Biochemist: The target is a DUF4242 domain-containing protein: MAERDAALPPDACVAPSNGTPPDEEDAMYVVVHHKILNPETAFPRGQALIDGTGAPDGTRVLQFYPHVDGSVVTCLWETNSVADVQAFADATLGDASVNVCYEVDTEKAFADPPAGLRPKSAPDA

The starting antibody Fv, numbered sequentially along each chain, is: VH: QVQLVQSGAEVKKPGASVKVSCKGSGYTFTSFYIHWVRQAPGQRLEWIGEINPGHEFPRYNQKFKGRVTLTVDISASTAYMELSSLRSEDTAVYYCARPLDKSDGLFIWGQGTLVTVSS VL: DVVMTQSPLSLPVTPGEPASISCRSSQSLENVFGFSYVNWYLQKPGQSPQLLIYGVSKRYSGVPDRFSGSGSGTDFTLKISRVEAEDVGVYYCMQYFYIPWTFGQGTKVEIK

Structural biologist: Every structure and outcome here is computed, with nothing measured in a lab.

Biochemist: The first step is light-chain N31F/Y37W/F97M. Asn31 grazes target Phe43, Tyr37 rests on target Pro44, and Phe97 meets target Pro44 and Gln47. True or false: predicted binding weakens.

Structural biologist: True, greatly. No reliable pose emerges, so I cannot describe new contacts or blame one edit. The start remains the working design.

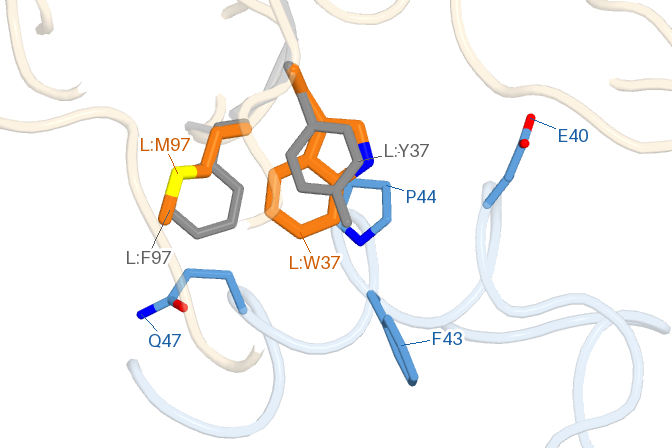
Light-chain Y37W/F97M overlaid on the starting pose, with old side chains gray, new ones orange, and target Phe43, Pro44 and Gln47 blue. Only one of the repeated predictions is pictured each time, with dashes for its possible hydrogen bonds; the discussion ignores those that don't recur across predictions.

Biochemist: Heavy-chain Tyr33 lies against target Arg45 and hydrogen-bonds to it, while Ser103 hydrogen-bonds to target Glu40. Rate Y33F/S103I: helps, hurts or neutral?

Structural biologist: It helps predicted binding and becomes the working design. Both hydrogen bonds go, but Phe33 contacts target Arg45 and Gly94, and Ile103 brushes target Asn38, Glu40 and Thr41. Heavy-chain Asn52 gains a hydrogen bond to the target's Ala91 backbone, and heavy-chain His55 meets target Asp90 and Ala91. The heavy chain may seat better, though neither edit is isolated.

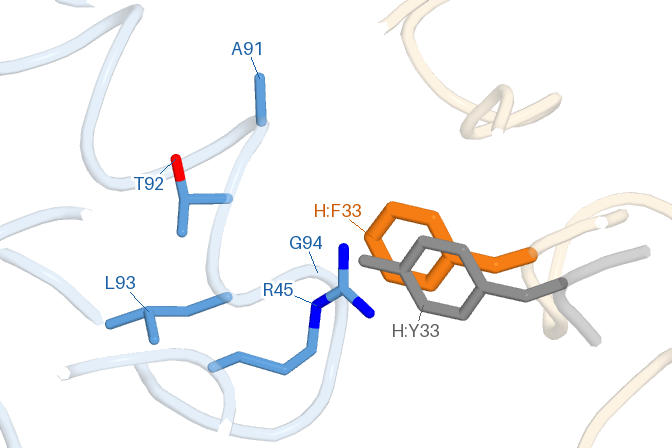
Heavy-chain Y33F with target Arg45, Ala91 and Gly94.

Biochemist: Could light-chain F97R, replacing the ring against target Pro44 and Gln47, boost affinity?

Structural biologist: No, predicted binding falls sharply, and the pose becomes uncertain. A long, charged side chain probably suits the nonpolar proline surface poorly.

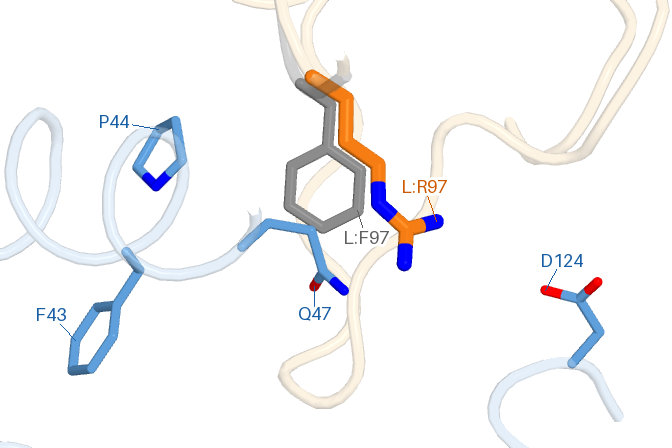
Light-chain F97R with target Pro44 and Gln47.

Biochemist: I'm considering ordering light-chain V32I/F97M/I99L. Val32 touches target Phe64, Phe97 target Pro44 and Gln47, and Ile99 target Thr53. Better or worse?

Structural biologist: Neither; predicted binding is about the same, so the working design stays. Ile32 and Leu99 keep those partners, while Met97 retains only target Gln47. These positions seem to tolerate modest hydrophobic exchanges.

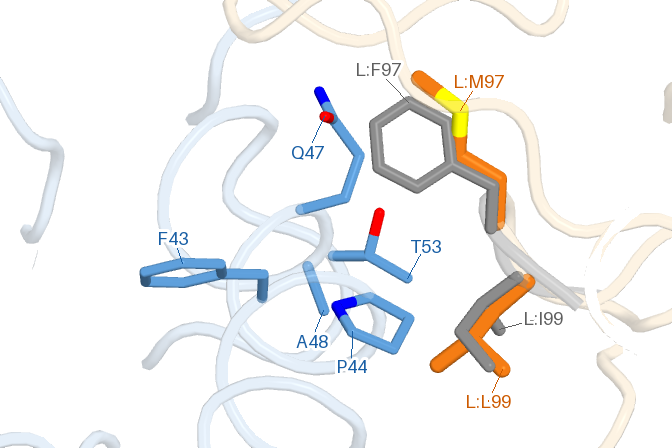
Light-chain F97M/I99L with target Pro44, Gln47 and Thr53.

Biochemist: Judge heavy-chain E50S/R59S with light-chain S28G. Glu50 forms a salt bridge with target Arg45, Arg59 sits near that same positive charge, and Ser28 has no steady contact. Does binding drop?

Structural biologist: Yes, steeply in the prediction, with no dependable pose. Losing the salt bridge may outweigh any relief of repulsion between the arginines, but the edits cannot be separated.

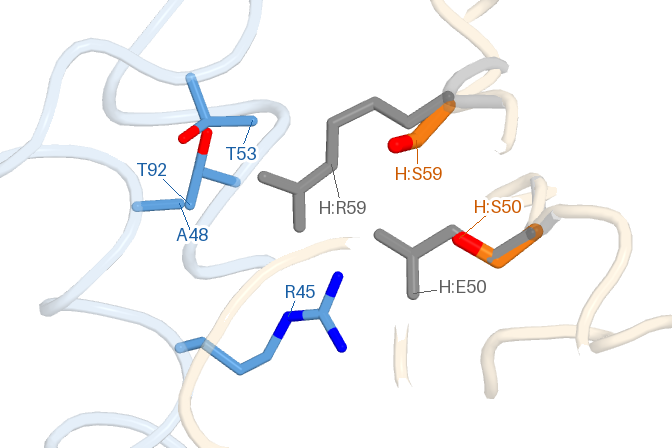
Heavy-chain E50S/R59S overlaid on the working design's pose, near target Arg45 and Thr92.

Biochemist: Take heavy-chain R59G with light-chain F33L/Y37F. Arg59 neighbors target Arg45, Phe33 nestles against target Phe43, Pro66 and Gly70, and Tyr37 meets target Pro44. True or false: binding weakens.

Structural biologist: True, predicted binding is far weaker, and the antibody has no clear placement. Leucine may cover that patch less fully than a ring, though losing the tyrosine hydroxyl or the arginine could also matter.

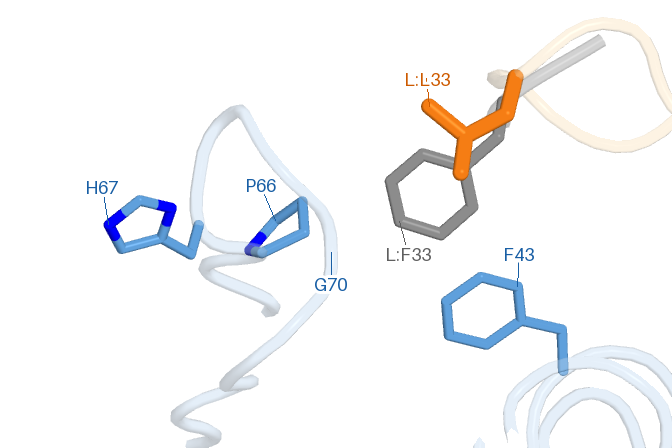
Light-chain F33L overlaid on the working design's pose, near target Phe43, Pro66 and Gly70.

Biochemist: Rate heavy-chain K102Q/D104S with light-chain F97Q. Lys102 contacts target Asn38, Asp104 pairs with target Arg45 and makes a backbone hydrogen bond to target Thr41, and Phe97 covers target Pro44 and Gln47.

Structural biologist: It hurts predicted binding badly, leaving no trustworthy contacts. Removing an acid from target Arg45 and putting a polar amide beside target Pro44 are both plausible causes.

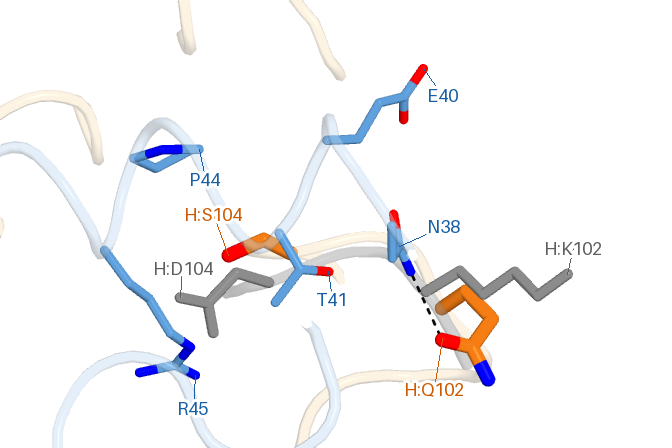
Heavy-chain K102Q/D104S with target Asn38, Thr41 and Arg45.

Biochemist: Could light-chain F33R/Y96F boost affinity? Phe33 sits against target Phe43, Pro66 and Gly70, and Tyr96 against target Pro44.

Structural biologist: No, a large loss is predicted, without a settled pose. I suspect the charge placed against a nonpolar patch, although the missing Tyr96 hydroxyl may contribute.

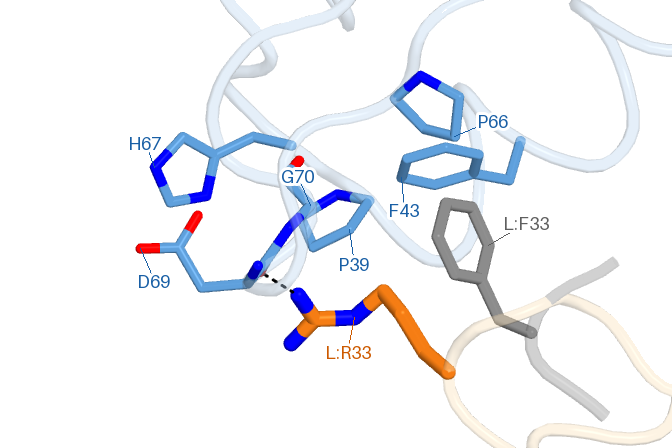
Light-chain F33R with target Phe43, Pro66 and Gly70.

Biochemist: Suppose I order light-chain Y37M alone, replacing the tyrosine on target Pro44. Better or worse?

Structural biologist: Far worse in the prediction, with no convincing complex. Aromatic rings stack well against proline, and flexible methionine probably cannot reproduce the tyrosine's particular fit.

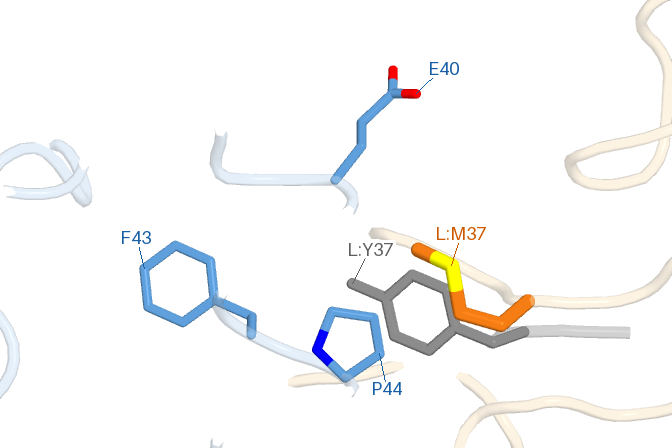
Light-chain Y37M with target Glu40, Phe43 and Pro44.

Biochemist: Judge heavy-chain D104N with light-chain Y37N. Asp104 engages target Thr41 and Arg45, and Tyr37 target Pro44. Does binding drop?

Structural biologist: Yes, computed binding drops heavily, and the pose is unresolved. Asparagine keeps aspartate's size without its charge and has none of tyrosine's broad surface, so either edit could be responsible.

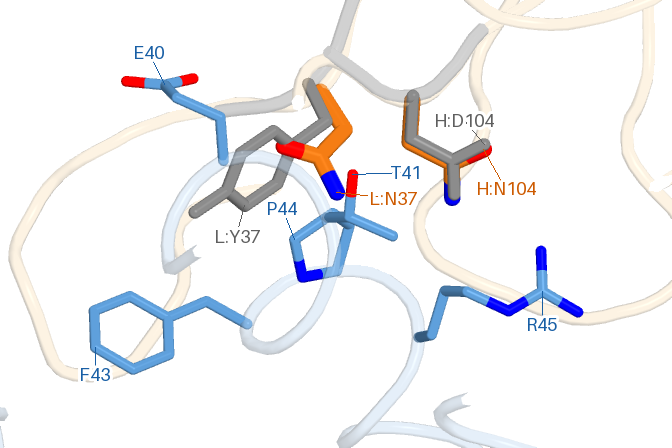
Heavy-chain D104N and light-chain Y37N overlaid on the working design's pose, near target Thr41, Pro44 and Arg45.

Biochemist: Light-chain F97L replaces the ring on target Pro44 and Gln47. True or false: binding weakens.

Structural biologist: False; predicted binding is far better, and this becomes the working design. Leu97 keeps both partners, while light-chain Phe33 gains target Phe64 and light-chain Phe35 gains target Phe43. A compact, branched hydrophobe may let the neighboring loop settle closer.

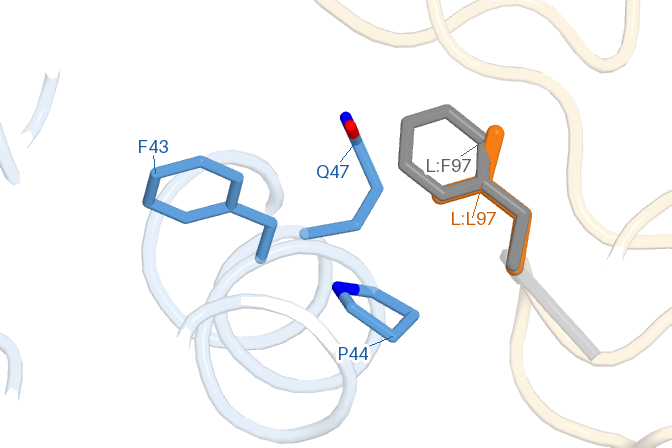
Light-chain F97L with target Phe43, Pro44 and Gln47.

Biochemist: Rate heavy-chain F33L/D104P with light-chain V32L. Heavy-chain Phe33 touches target Arg45 and Gly94, Asp104 holds target Thr41 and Arg45, and Val32 meets target Phe64.

Structural biologist: It hurts severely in the prediction, and no pose is credible. Proline removes both the acid and the backbone NH and may distort the loop, though the leucines could share the blame.

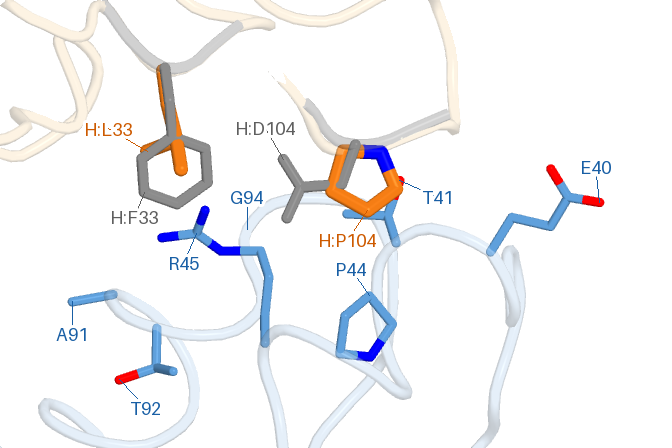
Heavy-chain F33L/D104P overlaid on the working design's pose, near target Thr41, Arg45 and Gly94.

Biochemist: Could heavy-chain R59N with light-chain L97D/Y98I boost affinity? Arg59 lies near target Arg45, Leu97 touches target Pro44 and Gln47, and Tyr98 also meets that glutamine.

Structural biologist: No, expected binding is much weaker, with the placement in doubt. Burying aspartate against target Pro44 is probably costly, echoing arginine at this position, but the other edits may matter too.

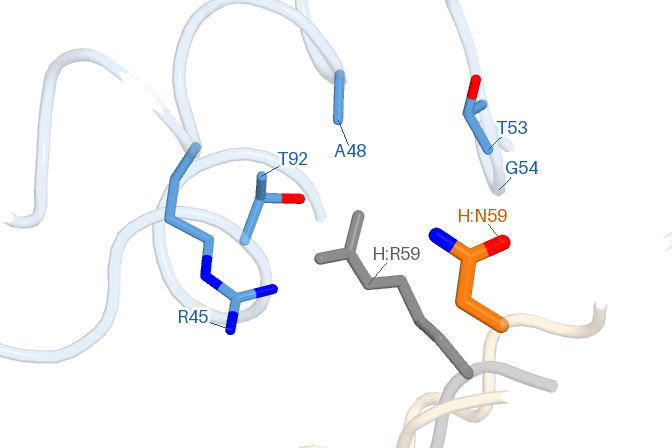
Heavy-chain R59N with target Arg45 and Thr92.

Biochemist: I'm weighing an order for heavy-chain G54K/L100S/I103S. Gly54 and Leu100 lack steady contacts, and Ile103 skims target Asn38, Glu40 and Thr41. Better or worse?

Structural biologist: Better by prediction, making this the working design. Lys54 forms a salt bridge with target Asp95, Ser100 has no steady partner, and the restored Ser103 skims the same residues. Heavy-chain Arg59 gains a hydrogen bond to target Thr92, and light-chain Val32 reaches target Ile50. Heavy-chain Asp101 makes a backbone hydrogen bond to target Asn38, while heavy-chain Lys102 releases target Asn38 and Thr41. The new charge pair plausibly contributes, but the gain belongs to the edits together.

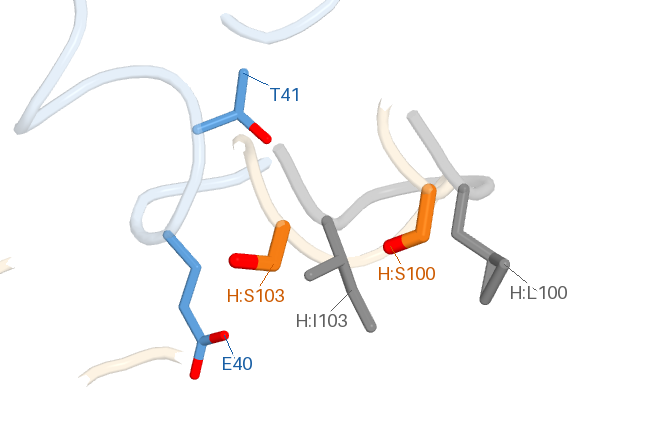
Heavy-chain L100S/I103S with target Glu40 and Thr41.

Biochemist: Judge heavy-chain K54N/H55D with light-chain W101E. Lys54 pairs with target Asp95, His55 rests on target Asp90, and Trp101 grazes target Arg45. Does binding drop?

Structural biologist: Yes, modelled binding drops. Asn54 only brushes target Asp95, Asp55 only brushes target Ala91, and Glu101 has no steady partner. Heavy-chain Asn52 and Asp104 lose their hydrogen bonds to target Ala91 and Thr41, and light-chain Tyr96 leaves target Pro44. A more negative loop probably fits poorly beside the target's aspartates, though losing the tryptophan may also count.

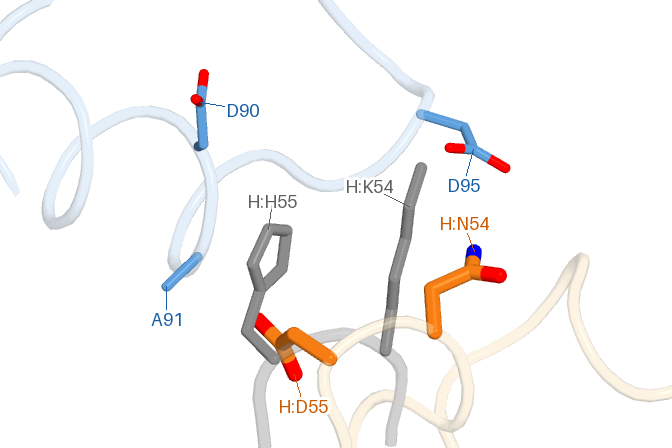
Heavy-chain K54N/H55D with target Asp90, Ala91 and Asp95.

Biochemist: Which design comes out best?

Structural biologist: The one carrying heavy-chain Y33F/G54K/L100S and light-chain F97L, predicted to bind far better than the start: VH: QVQLVQSGAEVKKPGASVKVSCKGSGYTFTSFFIHWVRQAPGQRLEWIGEINPKHEFPRYNQKFKGRVTLTVDISASTAYMELSSLRSEDTAVYYCARPSDKSDGLFIWGQGTLVTVSS VL: DVVMTQSPLSLPVTPGEPASISCRSSQSLENVFGFSYVNWYLQKPGQSPQLLIYGVSKRYSGVPDRFSGSGSGTDFTLKISRVEAEDVGVYYCMQYLYIPWTFGQGTKVEIK

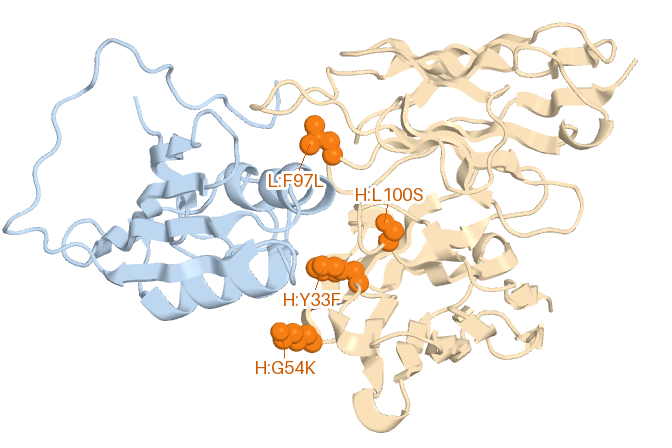
The final complex, with the target pale blue, the binder pale orange, and side chains that differ from the start as orange spheres.

Biochemist: What does this target want from a binder?

Structural biologist: The predictions favor a snug hydrophobic surface over target Phe43, Pro44, Phe64 and Pro66, built around light-chain Phe33, Tyr37 and Leu97. Single edits give the clearest evidence: at light-chain 97, leucine beats phenylalanine and arginine does poorly, while at light-chain 37, tyrosine beats methionine.

Less certainly, since those edits come in groups, they favor matched charges: heavy-chain Glu50 and Asp104 around target Arg45, with heavy-chain Phe33 alongside, and heavy-chain Lys54 facing target Asp95. They argue against charges at light-chain 33 or 97, replacing light-chain Tyr37, removing the acids around target Arg45, or adding negative charge near target Asp90 and Asp95.